# Editing a minibinder against a RiboL-PSP-HEPN protein

The target is a RiboL-PSP-HEPN domain-containing protein from Gammaproteobacteria.

Target sequence: MSMDWYEAEQEQAYSEFIDSLAAELYDEHKEQAIAEFVSERLASYYKTHAHMAEDAITFLKKSQSLQDSEPTASLIFSSTVTEVLLKSVLLKPIVYGLVHTESLAELISTVLVKQAGIDRFKELVFGILEHHIHFESGISNYCREGADVPLWKEREGIQVLRNKVLHQAKTCNKYDAERSLGVAMAFINLTNLLLSSIGLKFSKGGLLVSE

Starting minibinder: MSEKEKKQVEEMIRFLRRFLKIKKLISPDSWVFKGANEIADFLFELLAVLAKGSEYAEEVKKLKEEINKNN

Predicted complex (target, then binder):
Amino acid sequence: MSMDWYEAEQEQAYSEFIDSLAAELYDEHKEQAIAEFVSERLASYYKTHAHMAEDAITFLKKSQSLQDSEPTASLIFSSTVTEVLLKSVLLKPIVYGLVHTESLAELISTVLVKQAGIDRFKELVFGILEHHIHFESGISNYCREGADVPLWKEREGIQVLRNKVLHQAKTCNKYDAERSLGVAMAFINLTNLLLSSIGLKFSKGGLLVSE
Amino acid sequence: MSEKEKKQVEEMIRFLRRFLKIKKLISPDSWVFKGANEIADFLFELLAVLAKGSEYAEEVKKLKEEINKNN
């Protein structure tokens, strides 16, 4: 089939919504209406992709089991969890909400995130998290439990270390592996808070279900 | 250009035209604006490569000027 009728119907609905905003709403309500439309598209995406996080949860369990005996391997698994959460569980659904056609959202998710890295889309990630979660001093200053360094900075450091392990055959110690696992757990917790705000949660094994 | 590349370019242009409409409706300080702007900037980088010398090159140039004019 050369055209997905579902994508065509979604594209038309989004166009009609935007045209209605331009014609019918006062300026002070337009931003809220757009944000609510994006949030509804986000929730719809999660409901139609309930299995999307299961592999990440499997990797998390592997990281936990390896932490004491194989800290370098443990770090690879947990840092991969962090990458999958940010790119596939957070960024991709946000992009779908903004562009609303699945084919374009898939293109952006596949090409831009792989080539540009997650740091290029920091405003998208921070924006959606702050829209659904209250942070006392913003996500950029948020520290996971037990840490005095912002979570986003910890993620950057773990990414650098992961790259050294993968490309230079470096090893890491137990403390690096523990920090990487802690970072992955923190992003899982933030993802759960976002999901809870739209009536969803992770069940055992990473399946997305209604609360 | 291949047929796949033409479809990708046209989808990117469609997003950019919608972004141009959205820019008129929301504050540049909103996260929706900032996030869509990050996407638009990256799409223009891809289009500079994919659409160079093609039938789409002039339309892309016009869109970039239009979006930057409303910043």

Every structure and binding outcome here is a computed prediction, not a measurement.

## The first helix, the loop and the second helix

Step 1 applies Arg14→Thr/Ile26→Met to the starting design, and the pair is predicted to be binding-neutral. Binder Thr14 gives up arginine's salt bridge to target Glu11, while Met26 trades packing against target Glu31 for a glancing contact with target Ile34. Neither old contact seems essential. The starting design remains the parent, the best design so far, on which new edits are made.

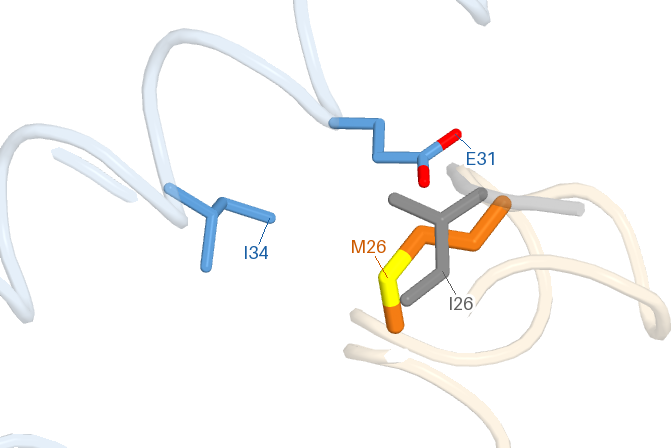
Ile26→Met beside target Glu31 and Ile34, with the old side chain gray, the new one orange and target residues blue. These views use one predicted model apiece and draw its polar contacts as dashes; only those that persist from model to model count as bonds in the text.

In step 2, predicted binding strength for Leu25→Tyr/Glu38→Ile is far higher than for the parent. At the end of the binder's first helix, Leu25 lies against target Ala22, Lys30 and Ile34; Tyr25 instead meets target Asp27 and Lys30, hydrogen-bonding to the lysine. In the second helix, Ile38 gives up hydrogen bonds to the backbone of target Glu123 and Leu124 but packs against both, removing a negative charge near Glu123. Relieved repulsion and the larger aromatic side chain may both help. This variant becomes the parent.

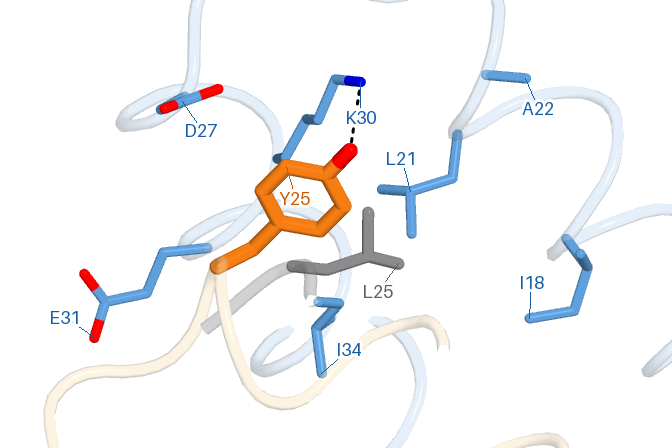
Leu25→Tyr among target Ala22, Asp27, Lys30 and Ile34.

With Arg14→Leu/Ile22→Arg/Ile38→Ala in step 3, modeled affinity sinks far below the parent's. Binder Arg22 gains polar bonds to target Ser15 and Asp19 but abandons target Ile34. Ala38 meets target Phe121 in place of Glu123 and Leu124, and Leu14 loses the salt bridge. The new polar contacts apparently cannot repay the lost packing, and the parent stays.

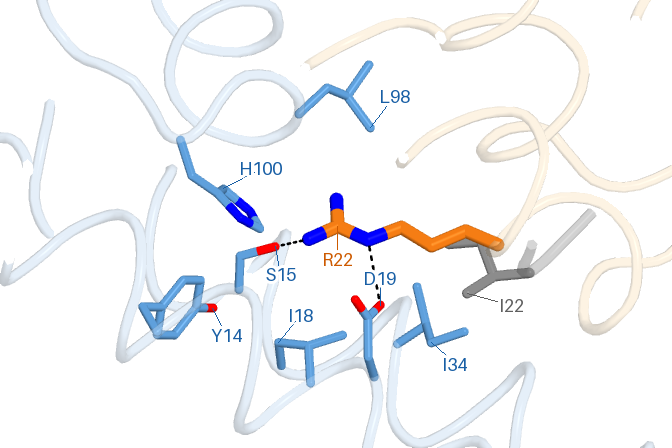
Ile22→Arg with target Ser15, Asp19 and Ile34.

Step 4 tries Ile38→Met/Ile39→Val/Leu46→Ile, which is predicted to bind worse than the parent. Binder Ile39 rests on a hydrophobic patch of target Val95, Leu98 and Val99, which the shorter valine hardly reaches. Met38 still contacts target Leu124, and either residue at position 46 only grazes target Val111, so Val39 is the likeliest cause. The edits are dropped.

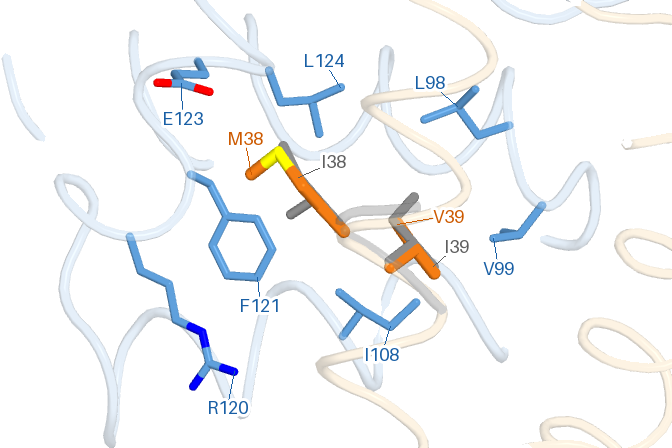
Ile38→Met/Ile39→Val near target Leu98, Val99, Phe121 and Leu124.

For Lys7→Asn/Trp31→Phe/Ile38→Met in step 5, engagement with the target is expected to remain steady. Binder Asn7 loses salt bridges to target Asp4 and Glu7. Phe31 lacks tryptophan's hydrogen bond to target His131 but still lies against target Val38, Gly127, Ile128 and His131, while Met38 preserves isoleucine's contacts. Retained packing may explain the tolerance. The parent is unchanged.

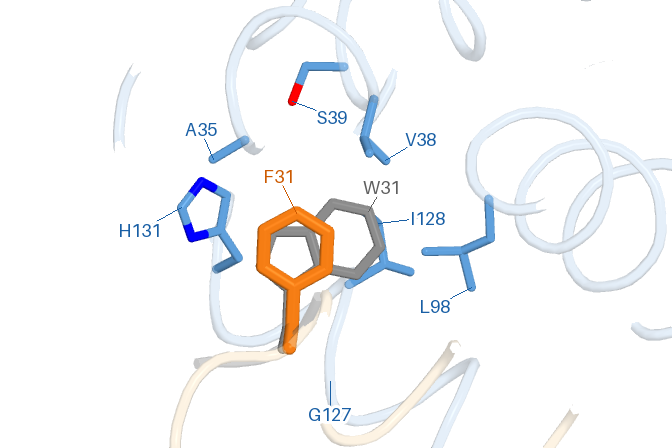
Trp31→Phe beside target Val38, Gly127, Ile128 and His131.

In step 6, Tyr25→Lys/Ile26→Tyr/Glu45→Asp appears to disfavor binding strongly in the model. Binder Lys25 finds no stable partner, perhaps because target Lys30 repels it. Tyr26 reaches target Ala22 and Lys30 but leaves Ile34, so a tyrosine one position along is apparently no substitute. Asp45 keeps the salt bridge to target Arg120 and is a less likely culprit. Nothing carries forward.

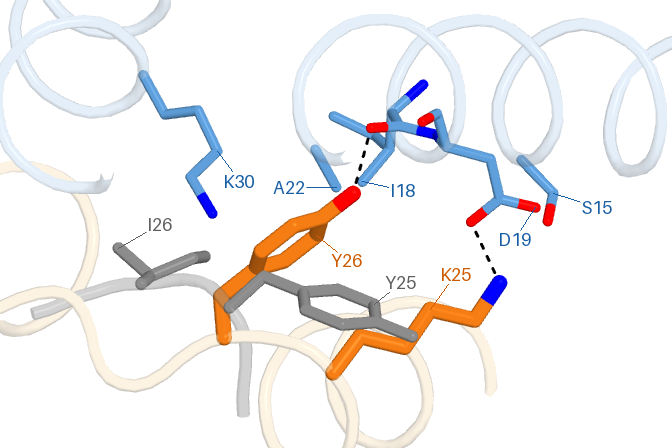
Tyr25→Lys/Ile26→Tyr near target Ala22 and Lys30, with the old binder laid onto the new pose.

## The helix faces along target Leu98, Val99 and Ile108

Step 7 makes Gly35→Ala/Ile39→Thr, and computed binding strength is far lower than the parent's. Binder Ala35 gains packing against target Leu98, but binder Trp31 loses it, and Thr39 only skims the hydrophobic patch. A small polar residue probably suits that surface poorly, though the added methyl at position 35 could also disturb the fit. Both edits are discarded.

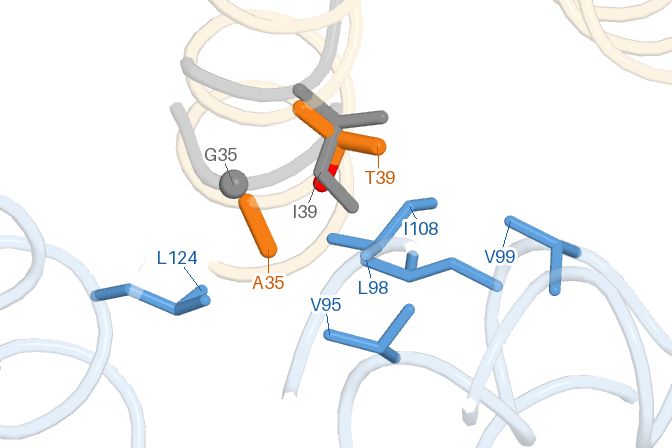
Gly35→Ala/Ile39→Thr with target Val95, Leu98 and Val99.

The predicted affinity of step 8's Arg14→Tyr/Phe42→Leu falls far below the parent's. Binder Phe42 covers target Ile108 and Val111, whereas leucine meets target Phe121 instead. Tyr14 rests against target Glu11, which loses its salt bridges to binder positions 14 and 18. Since step 1 tolerates losing Arg14, suspicion falls on the missing ring at 42, although Tyr14 may carry its own cost. The parent stands.

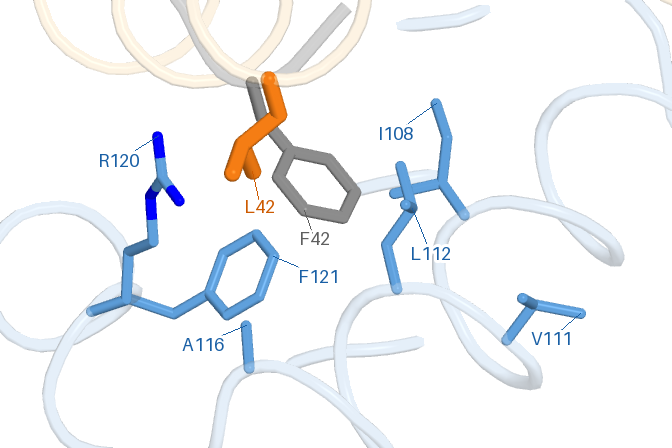
Phe42→Leu among target Ile108, Val111 and Phe121.

Next to the parent, step 9's Gly35→Leu/Ile39→Met/Leu43→Ile is modeled to bind far worse. Binder Leu35 adds packing with target Leu98 and Leu124, Met39 exchanges target Val99 for Ile108, and Ile43 keeps target Ile108. These contacts do not explain the loss. As in step 7, enlarging Gly35 coincides with binder Trp31 leaving target Leu98, hinting that the helix needs a close approach here. The variant is set aside.

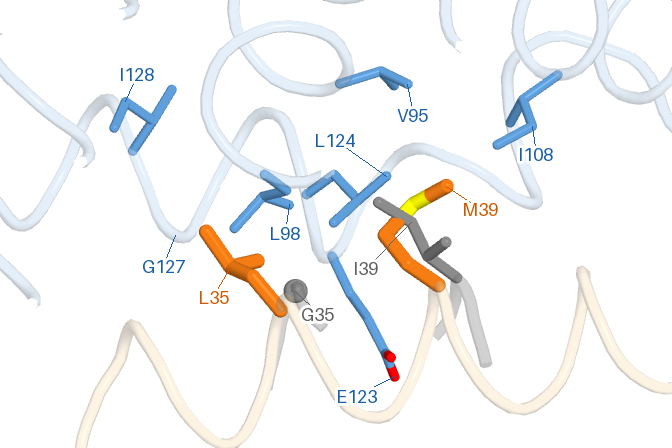
Gly35→Leu/Ile39→Met near target Val95, Leu98, Ile108 and Leu124.

In step 10, Arg14→Tyr/Phe15→Ser/Asp41→Asn makes predicted engagement fade sharply. Binder Phe15 packs against target Val99, which the small, polar serine scarcely reaches. Tyr14 swaps the salt bridge for a hydrogen bond to target Ser15, and Asn41 loses only a faint contact with target Arg120. Lost hydrophobic cover is a plausible cause, though Tyr14 again confounds the reading. The parent is retained.

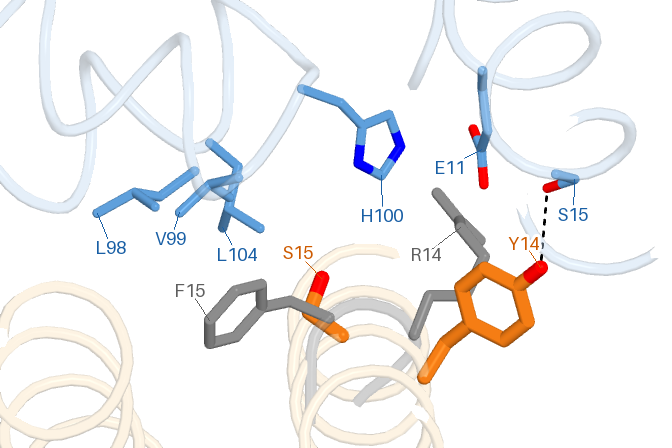
Arg14→Tyr/Phe15→Ser with target Glu11, Ser15, Val99 and Leu104.

## The loop and both ends of the second helix

Taken together, step 11's Ile26→Leu/Trp31→Phe/Ala36→Asn edits are predicted to favor binding. Binder Leu26 keeps target Ile34, Phe31 gains target Ala35 while losing Leu98 and the His131 hydrogen bond, and Asn36, like alanine, only brushes target Leu98. Elsewhere, binder Phe15, Arg18 and Tyr25 gain packing against target Leu104, Ile18 and Leu21, respectively. The benefit may come from the first helix settling differently, and no single edit can claim it. This variant becomes the parent.

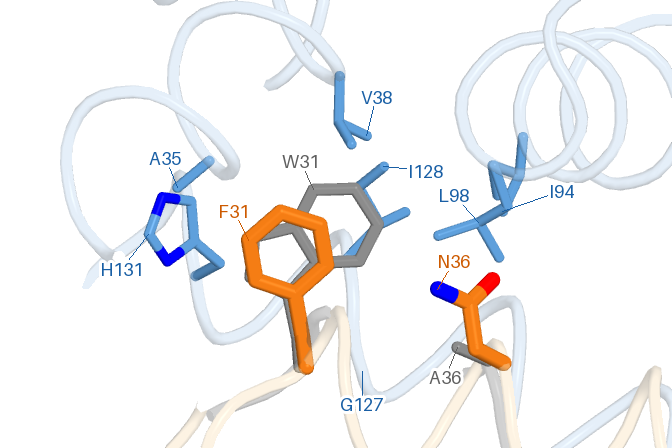
Trp31→Phe/Ala36→Asn beside target Ala35, Val38, Leu98 and His131.

For Phe42→Trp/Leu46→Trp in step 12, computed binding strength seems level with the parent's. Binder Trp42 keeps target Ile108 and Leu112 and extends to Ala116, Arg120 and Leu124. Trp46 turns a marginal contact into packing with target Leu107, Val111 and Leu112. Large rings apparently fit here, but the extra contact brings no clear gain, so the parent stays.

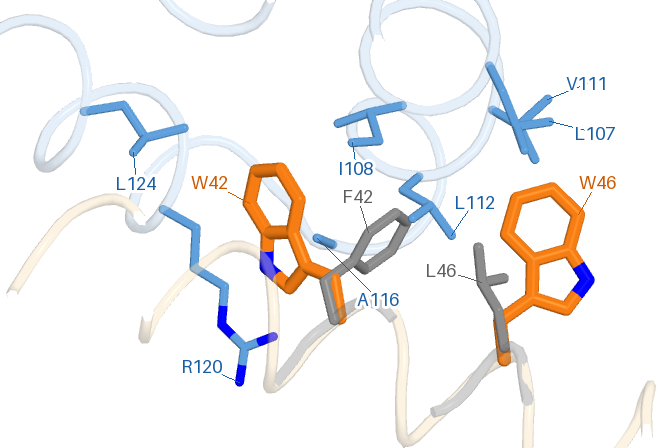
Phe42→Trp/Leu46→Trp among target Leu107, Ile108, Val111, Leu112 and Arg120.

With Arg14→Ser/Phe31→Trp in step 13, predicted affinity stays about level. Binder Ser14 loses the salt bridge to target Glu11, and Trp31 recovers the hydrogen bond to target His131 while leaving target Ala35 and Gly127. This agrees with steps 1 and 5: Arg14 looks dispensable, and either ring seems to serve at position 31. Neither edit is kept.

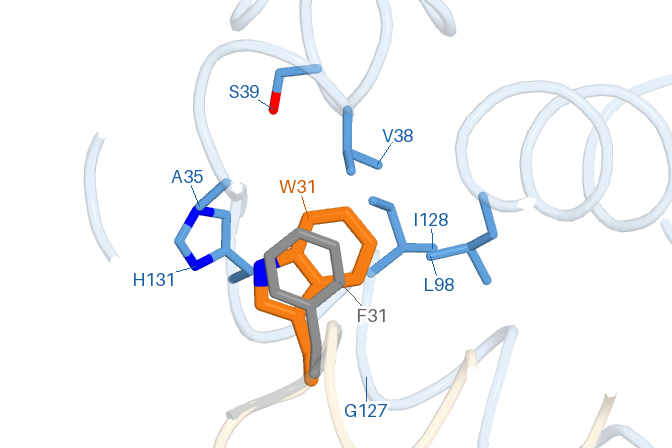
Phe31→Trp near target Val38, Ile128 and His131.

Step 14 introduces Ser30→Thr/Phe31→Leu, which is expected to bind worse than the parent. In the binder's loop, Thr30 loses serine's hydrogen bond to target Glu31. Leu31 holds target Gly127 and Ile128 but no longer reaches Ala35, Val38 or His131. Either loss could matter, and both edits are dropped.

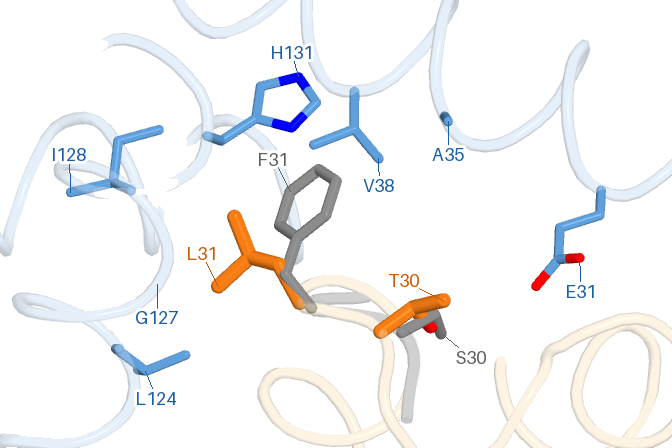
Ser30→Thr/Phe31→Leu with target Glu31, Val38, Gly127 and Ile128.

In step 15, modeled engagement for Glu11→Leu/Phe31→Arg/Asn36→Glu remains steady. Binder Leu11 sheds a hydrogen bond to target Ser103 but also removes a negative charge near target Glu7 and Glu11. Arg31 keeps only target Ile128 and His131, while Glu36 gains packing with target Leu98. Gains and losses may cancel, or the ring at 31 may matter less than Ser30 does in step 14. The parent is unchanged.

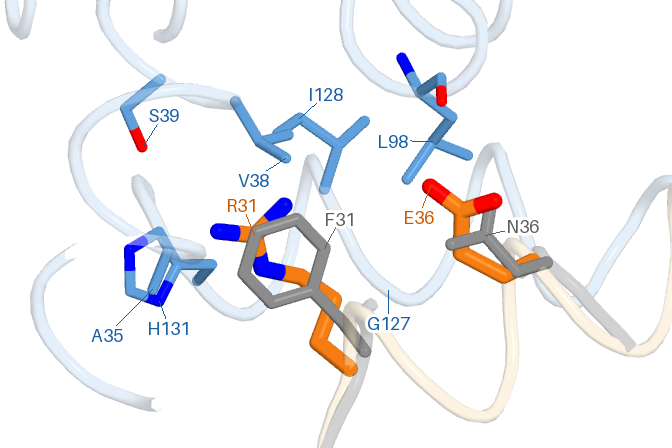
Phe31→Arg/Asn36→Glu beside target Leu98, Ile128 and His131.

## The whole interface

The best design comes from step 11. It carries Leu25→Tyr/Ile26→Leu/Trp31→Phe/Ala36→Asn/Glu38→Ile and is predicted to bind far better than the start, with a confidently modeled interface.

Final sequence: MSEKEKKQVEEMIRFLRRFLKIKKYLSPDSFVFKGNNIIADFLFELLAVLAKGSEYAEEVKKLKEEINKNN

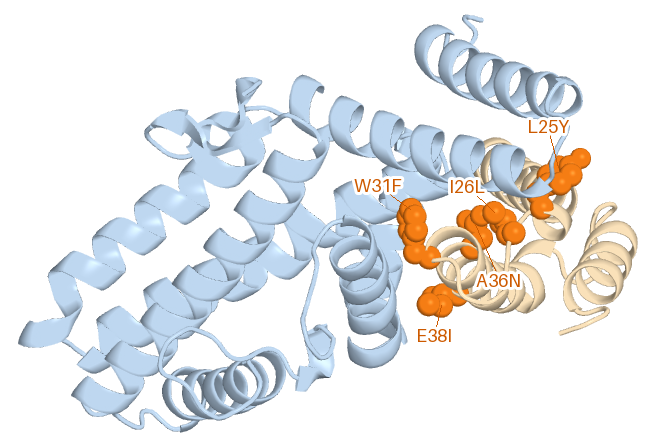
The final complex, with the target pale blue, the binder pale orange and side chains that differ from the start as orange spheres.

The predictions favor a broad hydrophobic face with polar contacts around it, although every step combines edits and individual roles remain inferences. On the binder's first helix, they favor Phe15 against target Val99 and Leu104, Ile22 against target Ile18 and Ile34, and Tyr25 beside target Lys30. In the loop, they favor an aliphatic residue at 26 and a serine at 30 that hydrogen-bonds to target Glu31.

On the second helix, they favor an uncharged, hydrophobic residue at 38 beside target Glu123, isoleucine at 39 against target Leu98 and Val99, and an aromatic ring at 42 over target Ile108. Position 31 accepts phenylalanine or tryptophan, and even arginine in one combination. The salt bridges from binder Lys7 and Arg14 look optional.

The predictions argue against enlarging binder Gly35, placing positive charge at 22 or 25, and shrinking the hydrophobic side chains at 15, 38, 39 or 42.